# Shaping a minibinder against TsaE

A protein surface that mixes an exposed strand edge, greasy side chains and charged loops poses a chemical problem. A binder must satisfy backbone hydrogen bonds and cover hydrophobic groups without stranding charges away from water. Here that surface belongs to the tRNA threonylcarbamoyladenosine biosynthesis protein TsaE from Candidatus Uhrbacteria, and the binder has 93 residues.

Target sequence: MTFSTHTPEETKQLAVQLASSLQGGEILALEGDLGSGKTTFVQGLGEALGVKAYVRSPSFTLMNIYHTSHPTIHFLVHLDCYRLGPLCDLQGLELEEWLHRSDVIIVIEWPPHHLLNKNVSISIIFEMINAQTRNISLPLSP

Starting binder: GKSEERPKFVVNLVKKLLTEVFEKYGKKLSPREVLKKFIKPVSKLLIEVGGEPDINIQIRLVEEEEDGKKRYRIVVEIEIDEKTYELEKELEQ

The two are predicted to dock like this:
């Protein structure tokens, strides 16, 4: 489904709706240009999962590990693969501890193509239509 | 322990991990490779802590250029109970 959003709050609301369907252990891939709403979406996801900490912009941020207050999804791991370069190898030792857990959501901005074919549970595509409007494609039922 | 003792203990463990990684690899590996050596043990620590206290960690690699020389810093920001702790180590290319 593709949804049009016109404010950051609307984009966060889509993330809140997606969060209600998450079981734990999902790997979310967020694709889209800079400024297309990816980080705003992660902020909404963090709010829905009960992350009390400030969810930062991904500028120069490689990895954020958040504890949540959600009863079954205890961690949100946020990666920026554009900044990480070789670290976005989920088969590497750096992320193996997270990949085997059913109580974590891993969110990957700028996923490399090899990840899209193997490990991603949910792909979310962000398109900037104009200064205020984004089209966001994700697996939500209307 | 008490809410203040456990957060300080965790911050000190993260600081020790960062220091050990820098001492072992800081002159041998690229900044991104040094960061890879830090991510796994800090992930294990956070899993073992179990999210109590409520701990969040942001890891950044900061690249700065001065007089044609690149400088890299690994910055680790730890937020516990609305308090923020910042740790950093500078790497040379």
């Amino acid at each position: 489904m593709t949804f049009s959003t016109h404010t950051p709050e609307e984009t966060k609301q889509l993330a809140v709706q997606l969060a209600s369907s998450l079981q734990g252990g999902e790997i979310l891939a967020l694709e889209g240009d800079l400024g297309s709403g990816k980080t705003t979406f992660v902020q909404g996801l963090g709010e829905a999962l009960g992350v009390k900490a400030y969810v930062r912009s991904p500028s120069f941020t490689l990895m954020n590990i958040y504890h949540t207050s959600h009863p079954t999804i205890h961690f949100l791991v946020h990666l920026d693969c554009y900044r990480l370069g070789p670290l976005c190898d989920l088969q590497g030792l750096e992320l193996e501890e997270w990949l085997h857990r059913s109580d974590v959501i891993i969110v990957i901005e700028w996923p490399p193509h090899h990840l899209l074919n193997k490990n991603v549970s949910i792909s979310i595509i962000f398109e900037m239509i104009n200064a205020q409007t984004r089209n966001i494609s994700l697996p939500l039922s209307p | 322990g008490k809410s203040e003792e456990r957060p300080k203990f965790v911050v000190n463990l993260v600081k020790k991990l960062l220091t050990e990684v820098f001492e072992k690899y800081g002159k041998k590996l690229s900044p991104r490779e040094v960061l890879k050596k830090f991510i796994k043990p800090v992930s294990k620590l956070l899993i073992e802590v179990g999210g109590e206290p409520d701990i969040n960690i942001q890891i950044r690699l900061v690249e700065e250029e001065e007089d044609g020389k690149k400088r890299y810093r690994i910055v680790v920001e730890i937020e516990i109970d609305e308090k923020t702790y910042e740790l950093e180590k500078e790497l040379e290319q």

All structures are modelled, and every outcome comes from comparing computed interfaces, with nothing measured.

The binder's first strand pairs with the target from Leu62 to His67, while its second helix runs past the target's Leu87, Glu97 and Trp98. Each mutant is made from, and compared with, the reference: the best design so far.

## 1. I47E and E79S

The binder's helical Ile47 packs against the target's Glu97, Trp98 and Arg101, and Glu79, in the second strand, rests on the target's Ala53. With both replaced, predicted affinity falls sharply. No reliable complex emerges. A carboxylate probably suits the neighbourhood of Trp98 and Glu97 poorly, though E79S may contribute.

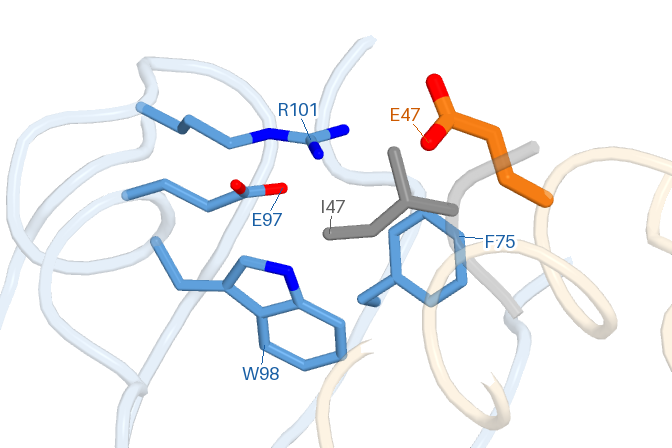
I47E beside the target's Glu97, Trp98 and Arg101, with the old side chain gray, the new one orange and target residues blue. Only one of the repeated predictions is pictured each time, with dashes for its possible hydrogen bonds; a bond that most other predictions lack is treated as absent in the text.

## 2. L35K and E77M

Leu35, in the second helix, touches the target's Leu62, while Glu77, in the second strand, forms a salt bridge with the target's Arg56. Predicted affinity falls. The mutant cannot be placed confidently, so the cause is uncertain, but lysine puts a charge where two leucines met.

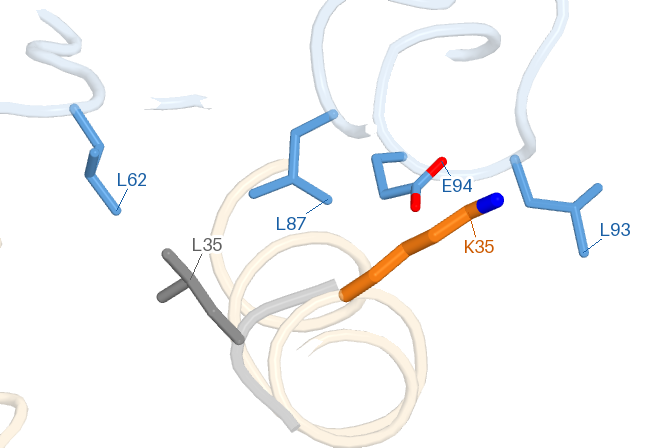
L35K laid onto the reference pose, with the target's Leu62, Leu87 and Leu93.

## 3. N56S and I57L

In the first strand, Asn56 touches the target's Ala53 and Tyr66 and hydrogen-bonds to the His67 backbone. Ile57 pairs with the backbone of the target's Ile65. Predicted affinity rises, making this mutant the reference.

Ser56 retains only the Tyr66 contact, Leu57 keeps the pairing, and the binder's Lys36 gains a hydrogen bond to the target's Leu87 backbone. The strand may settle more comfortably, although neither replacement can be credited alone.

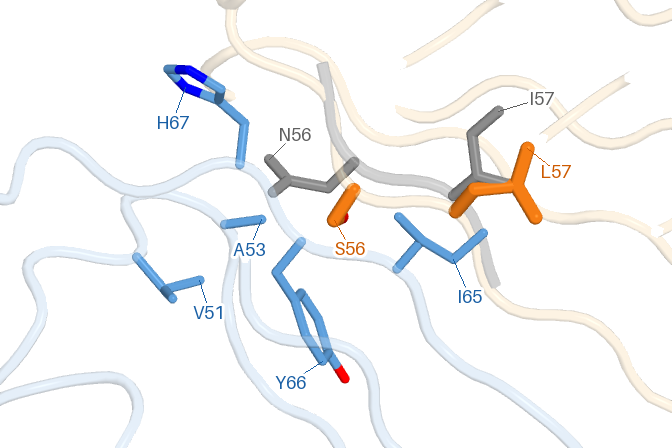
N56S and I57L with the target's Ala53, Ile65, Tyr66 and His67.

## 4. G50A, G51L and I59V

The binder's loop residues Gly50 and Gly51 only graze the target's His67. Ile59, in the first strand, pairs with the target's Leu62 and Met63 and packs against the latter. The three replacements bring a steep fall in predicted affinity and no trustworthy pose. The turn may need glycine's backbone freedom, or valine may cover Met63 less well.

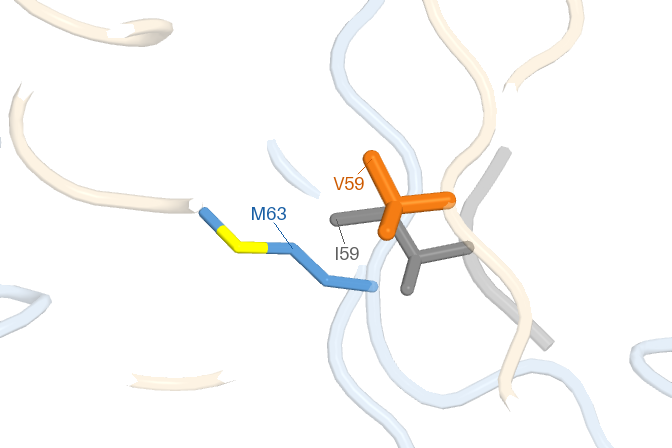
I59V beside the target's Met63.

## 5. G50N and D54H

Both positions lie in that loop, where Gly50 brushes the target's His67 and Asp54 hydrogen-bonds to it while forming a salt bridge with the target's Lys52. Predicted affinity falls a long way. The binding mode is unresolved, but losing the acid beside Lys52 and restricting the turn are both plausible costs.

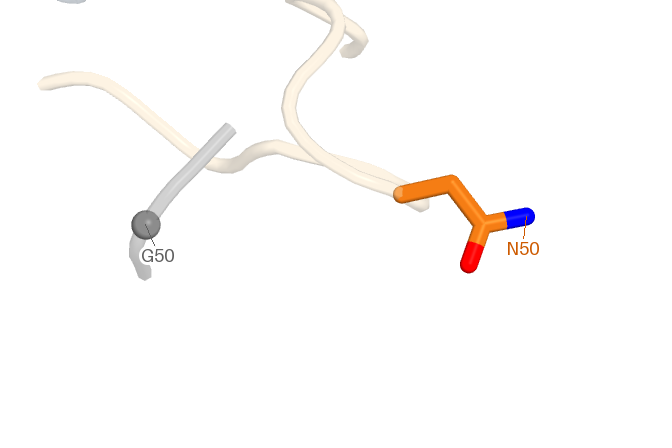
G50N laid onto the reference pose, with no target residue close enough to draw.

## 6. L35A and I59Q

These replacements remove the binder's Leu35, which covers the target's Leu62, and Ile59, which covers Met63 and pairs with both. The result is a fall in predicted affinity.

Ala35 makes no lasting contact. Gln59 still touches Met63, but its backbone now pairs with the target's Ile65, and the binder's Ile55 loses its pairing with His67. This suggests that the strand slips out of register as its hydrophobic support diminishes.

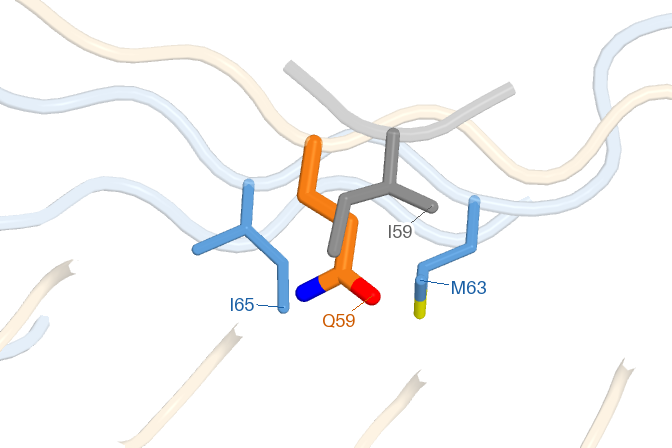
I59Q with the target's Met63 and Ile65, the old binder laid onto the new pose.

## 7. K36A and R60G

Helical Lys36 hydrogen-bonds to the target's Leu87 backbone, and Arg60, in the first strand, lies against the target's Phe60 and Thr61. Predicted affinity rises, and both replacements are carried forward.

Ala36 merely skims the target's Gly92 to Glu94, and Gly60 hardly reaches the target. Contacts do not explain the gain; perhaps the long cationic side chains cost more to immobilize and desolvate than they return.

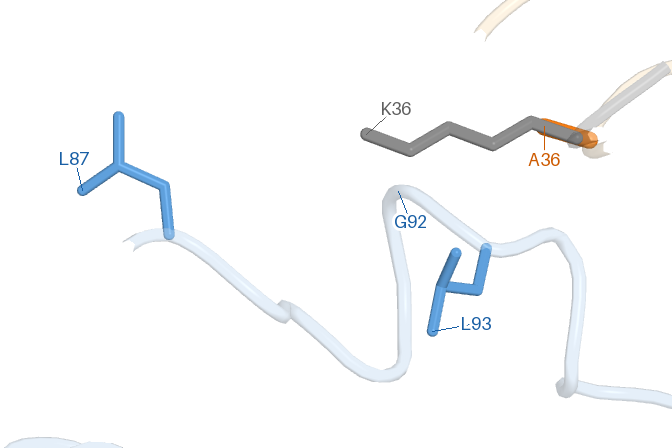
K36A near the target's Leu87, Gly92 and Leu93.

## 8. I47F and V62I

Two hydrophobic binder residues grow: Ile47, which touches the target's Glu97, Trp98 and Arg101, and Val62, which meets the target's Phe60 from the first strand. Predicted affinity falls.

Phe47 trades Glu97 for the target's Phe75, while Ile62 keeps the Phe60 contact. Shape may matter more than hydrophobic bulk at position 47, though its effect is not isolated.

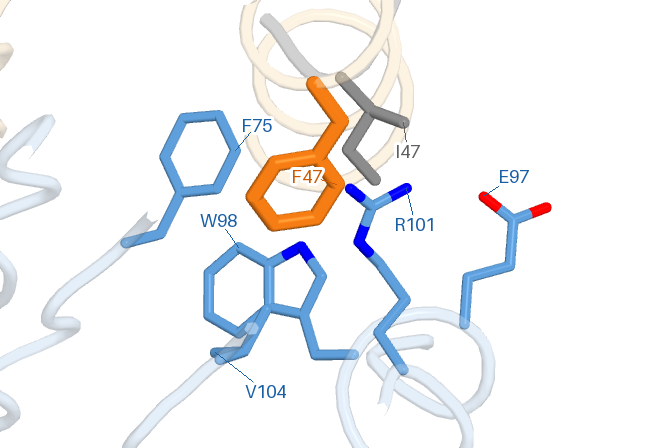
I47F among the target's Phe75, Glu97, Trp98 and Arg101.

## 9. L46A, D54E and E66K

Helical Leu46 packs against the target's Ile65, Asp54 touches and hydrogen-bonds to the target's His67, and Glu66, in the first strand, has no persistent partner. Together the replacements make predicted affinity rise, giving a new reference.

Glu54 forms a salt bridge with the target's Lys52, while Lys66 stays clear of the target. The backbones of Ala46 and the binder's Pro53 hydrogen-bond to His67, and the binder's Val49 packs against it. The binder's Ile39 also reaches the target's Leu93. A smaller residue at 46 plausibly lets the helix end close around His67, with the longer acid helping.

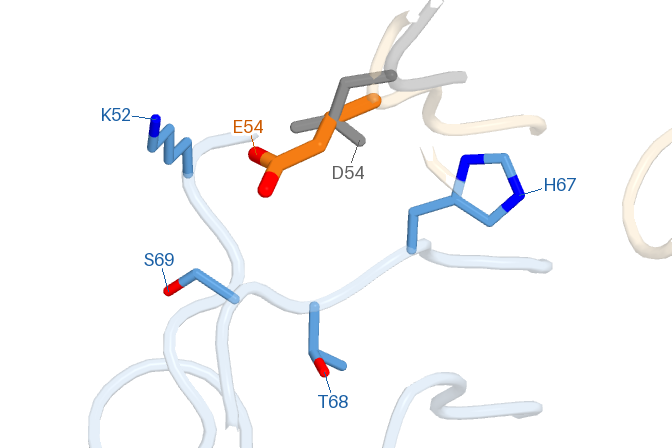
D54E with the target's Lys52 and His67.

## 10. F9W and Q58K

Phe9, in the first helix, has no regular target contact; Gln58, in the first strand, lies against the target's Arg56 and Asn64. For this mutant, predicted affinity falls.

Trp9 remains away from the interface. Lys58 leaves Arg56, keeps Asn64, touches the target's Tyr66 and hydrogen-bonds to the Tyr54 backbone. The binder's Ile39 and Pro53 lose contacts. A cation may be unwelcome near Arg56, or tryptophan may disturb the fold.

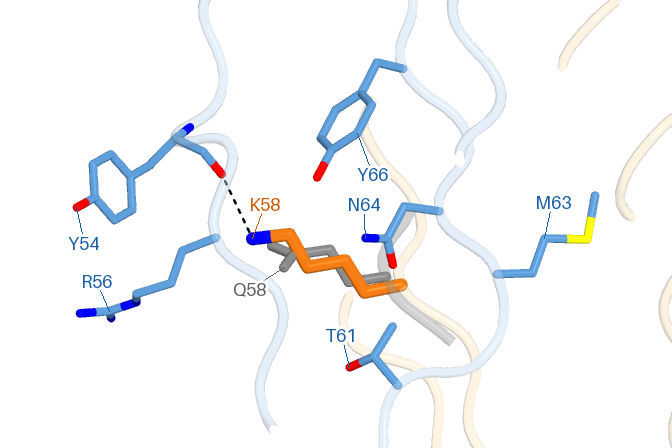
Q58K among the target's Tyr54, Arg56, Asn64 and Tyr66.

## 11. K40H and A46Y

On the second helix, Lys40 touches the target's Glu94 and Glu97 and forms a salt bridge with Glu96, while Ala46 bonds through its backbone to the target's His67. Predicted affinity falls steeply.

His40 hydrogen-bonds to the Glu94 backbone but loses the salt bridge. Tyr46 touches the target's Ile65, His67 and Phe75, yet the binder's Val49 and Pro53 let go of His67. The ring probably crowds this corner, and histidine offers the glutamates little charge.

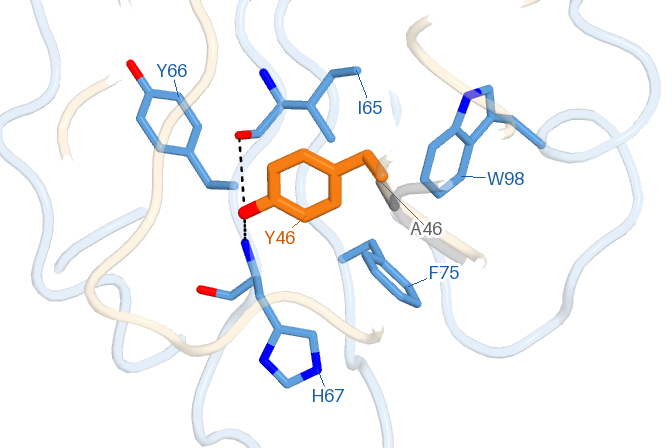
A46Y with the target's Ile65, His67 and Phe75.

## 12. S43N and I47V

These helical neighbours both touch the target's Glu97 and Trp98. Ser43 also hydrogen-bonds to Trp98, and Ile47 reaches Arg101. A large fall in predicted affinity follows.

Asn43 keeps serine's contacts and adds a hydrogen bond to the target's Glu94 backbone. Val47 loses Glu97, and the binder's Ile39 loses the target's Leu93. Enlarging one residue while shortening the other may unseat the helix.

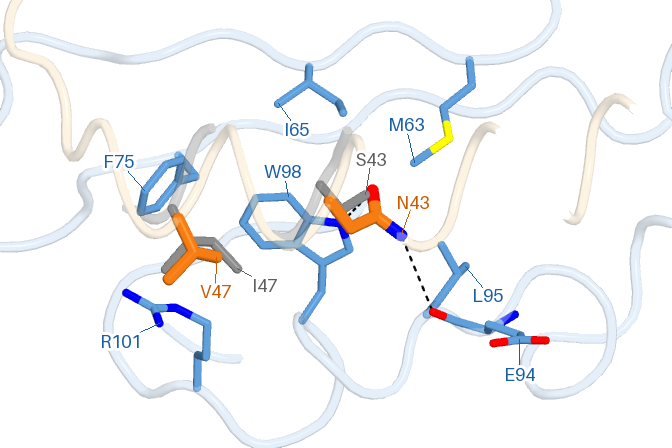
S43N and I47V with the target's Glu94, Trp98 and Arg101.

## 13. L35N and L61M

The binder's Leu35 packs against the target's Leu62, whereas Leu61, in the first strand, only brushes that residue and Phe60. Predicted affinity falls heavily, and no dependable pose is found. A polar amide likely makes poor cover for Leu62, though the methionine could share the blame.

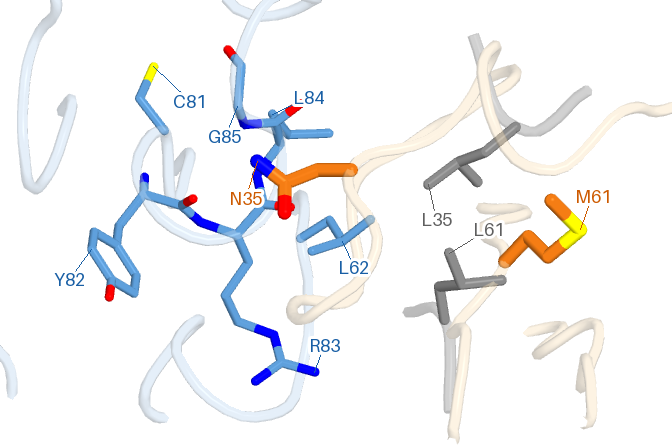
L61M and L35N laid onto the reference pose, near the target's Leu62, Arg83 and Leu84.

## 14. L13E, G51R and Q58K

Leu13, in the first helix, makes no stable target contact, Gly51 grazes the target's His67, and Gln58 touches the target's Arg56 and Asn64. Here predicted affinity falls.

Glu13 stays off the interface, and Arg51 hydrogen-bonds to the target's backbone from Thr68 to His70. However, the binder's Pro53, Glu54 and Ile55 each lose a His67 contact, and Lys58 sits close to Arg56. Loop displacement and charge repulsion are reasonable suspects.

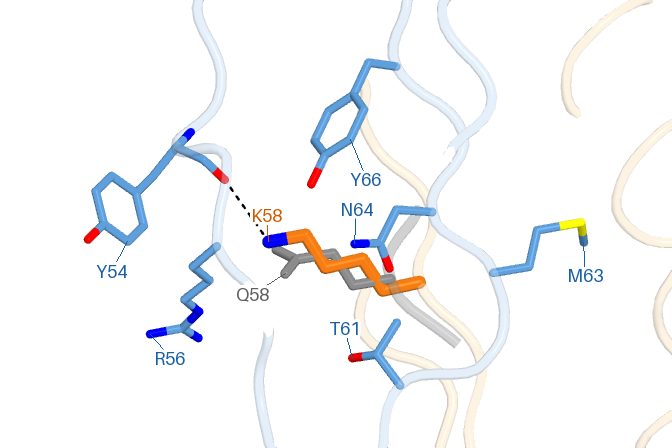
Q58K beside the target's Arg56, Asn64 and Tyr66.

## 15. I47D and E54Y

Ile47 covers the target's Glu97, Trp98 and Arg101; Glu54 pairs its charge with the target's Lys52 and touches His67. Replacing both makes predicted affinity fall sharply.

Asp47 gains a salt bridge with Arg101 but lies near the like-charged Glu97 and no longer covers Trp98. Tyr54 scarcely reaches Lys52 or His67. One new ion pair apparently cannot repay these losses.

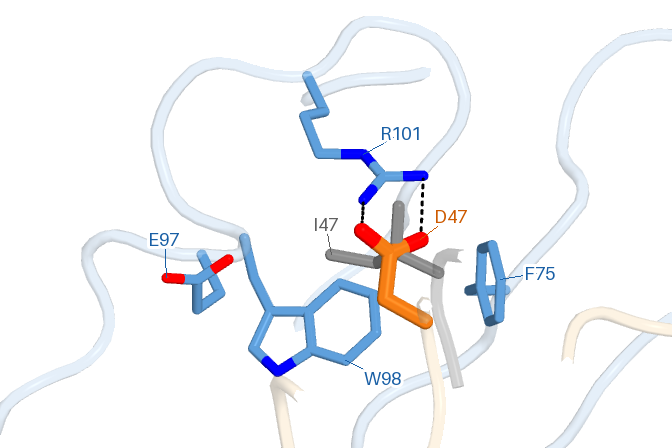
I47D with the target's Glu97, Trp98 and Arg101.

## 16. L35M and G51N

The binder's Leu35 rests on the target's Leu62, and Gly51 lightly touches the target's His67. Predicted affinity falls far below that of the reference.

Met35 preserves the Leu62 contact and Asn51 reaches the target's His74. The binder's Pro53 and Glu54 lose His67, and Leu57 stops packing against the target's Ile65. As with arginine, a side chain at 51 seems to rearrange the loop, though methionine may also fit less well.

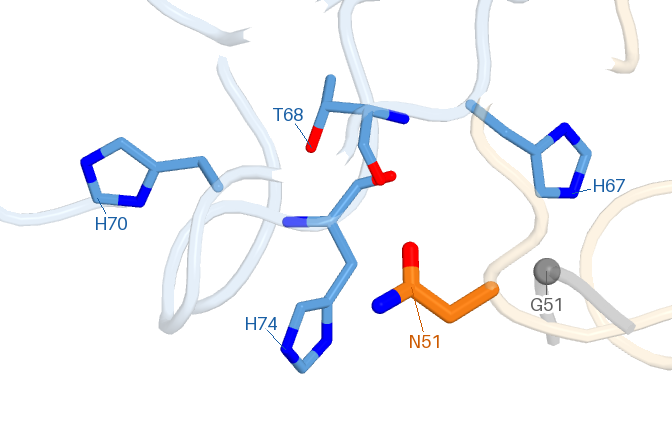
G51N near the target's His67 and His74.

## 17. A46G and E77P

Ala46 hydrogen-bonds through its backbone to the target's His67, and Glu77 forms a salt bridge with the target's Arg56. The fall in predicted affinity is large, with no credible pose to inspect. Glycine tends to loosen helices and proline interrupts strands, so the binder's own structure may suffer.

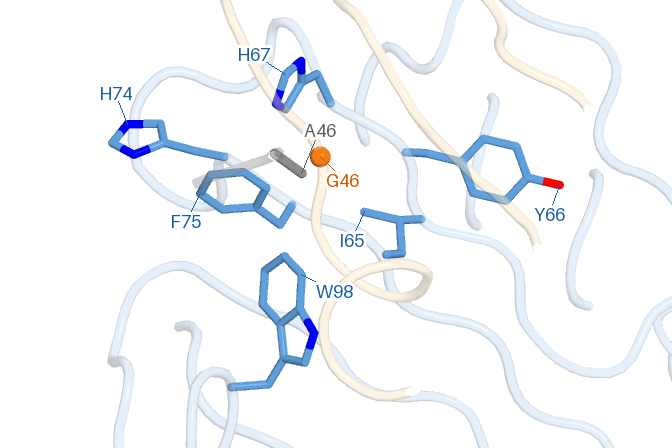
A46G laid onto the reference pose, with the target's Ile65, His67 and Trp98.

## 18. F9W, R32L and I78V

Arg32, in the second helix, hydrogen-bonds to the target's Arg83 backbone and touches Leu87. The binder's Phe9 and second-strand Ile78 have no steady target partners. Predicted affinity falls.

Leu32 touches the target's Leu84 instead, while Trp9 and Val78 stay off the interface. Farther away, the binder's Val49 and Pro53 lose His67. The missing arginine hydrogen bond could matter, as could altered packing within the binder.

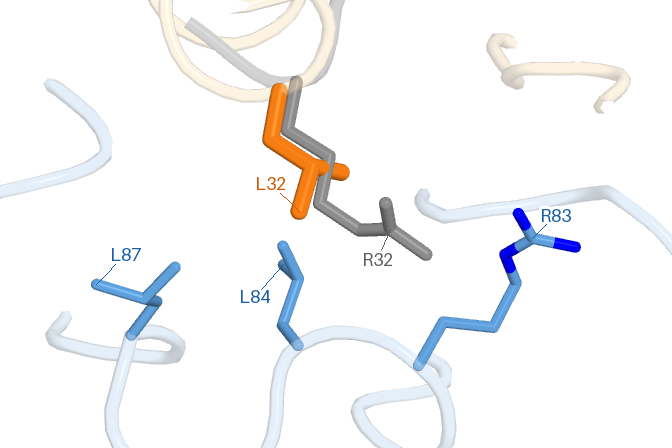
R32L with the target's Arg83, Leu84 and Leu87.

## 19. A36Q and E77K

Ala36 skims the target's Gly92 to Glu94, and Glu77 holds the salt bridge with the target's Arg56. Predicted affinity is essentially unchanged, so the reference stays.

Gln36 touches the target's Leu87 and Gln91, and Lys77 rests against the target's Phe60. The salt bridge appears dispensable, unless these new contacts offset its loss.

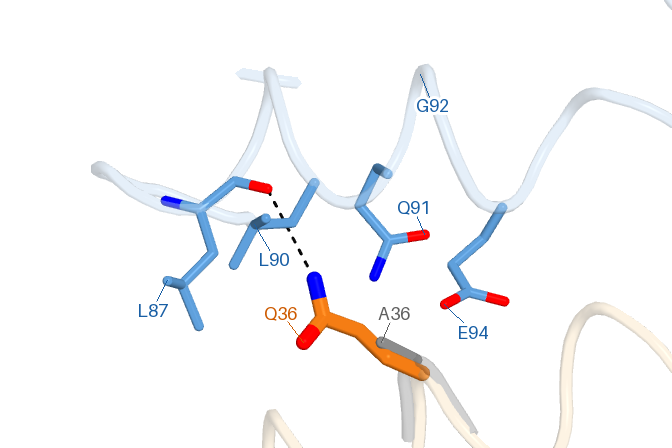
A36Q near the target's Leu87, Gln91 and Gly92.

## What this target wants from a binder

The best design is mutant 9, which combines N56S, I57L, K36A, R60G, L46A, D54E and E66K. Its modelled interface is confident, and its predicted affinity is far above that of the starting binder.

Final binder: GKSEERPKFVVNLVKKLLTEVFEKYGKKLSPREVLAKFIKPVSKLAIEVGGEPEISLQIGLVEEEKDGKKRYRIVVEIEIDEKTYELEKELEQ

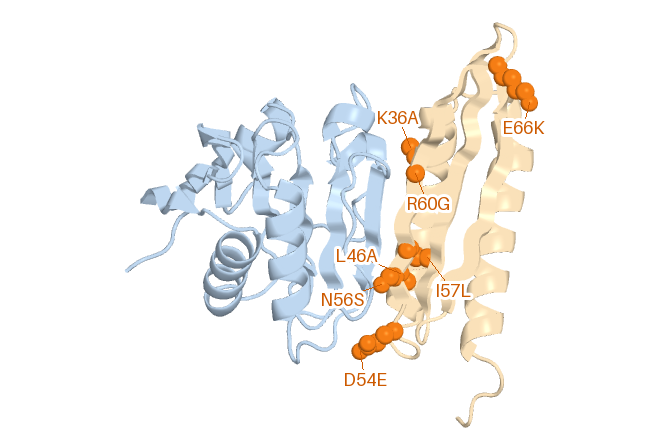
The final complex, with the target pale blue, the binder pale orange and side chains that differ from the start as orange spheres.

The predictions favor a strand in which binder residues 55, 57 and 59 pair with the target from Leu62 to His67, backed by well-fitted aliphatic side chains. These are Leu35 against the target's Leu62, Ile39 against Met63 and Leu93, and Ile47 against Trp98, where small, polar Ser43 adds a hydrogen bond. Around the target's His67, they favor alanine at binder position 46 and glycines at 50 and 51.

Charges are favored where they have partners: the binder's Glu54 with the target's Lys52, Lys40 with Glu96, and Arg32 with the Arg83 backbone. The best design has neutral Gln58 beside the target's Arg56 and small residues at 36, 56 and 60, although 36 also appears to tolerate glutamine.

The predictions disfavor polar or shortened residues at 35 and 59, acids or altered shapes at 47, tyrosine or glycine at 46, loss of the acid at 54, lysine at 58 and proline in the second strand. Because replacements always come in groups, these preferences are inferences. Across them, extra contacts seldom compensate for disturbing the strand pairing or the fit around the target's His67.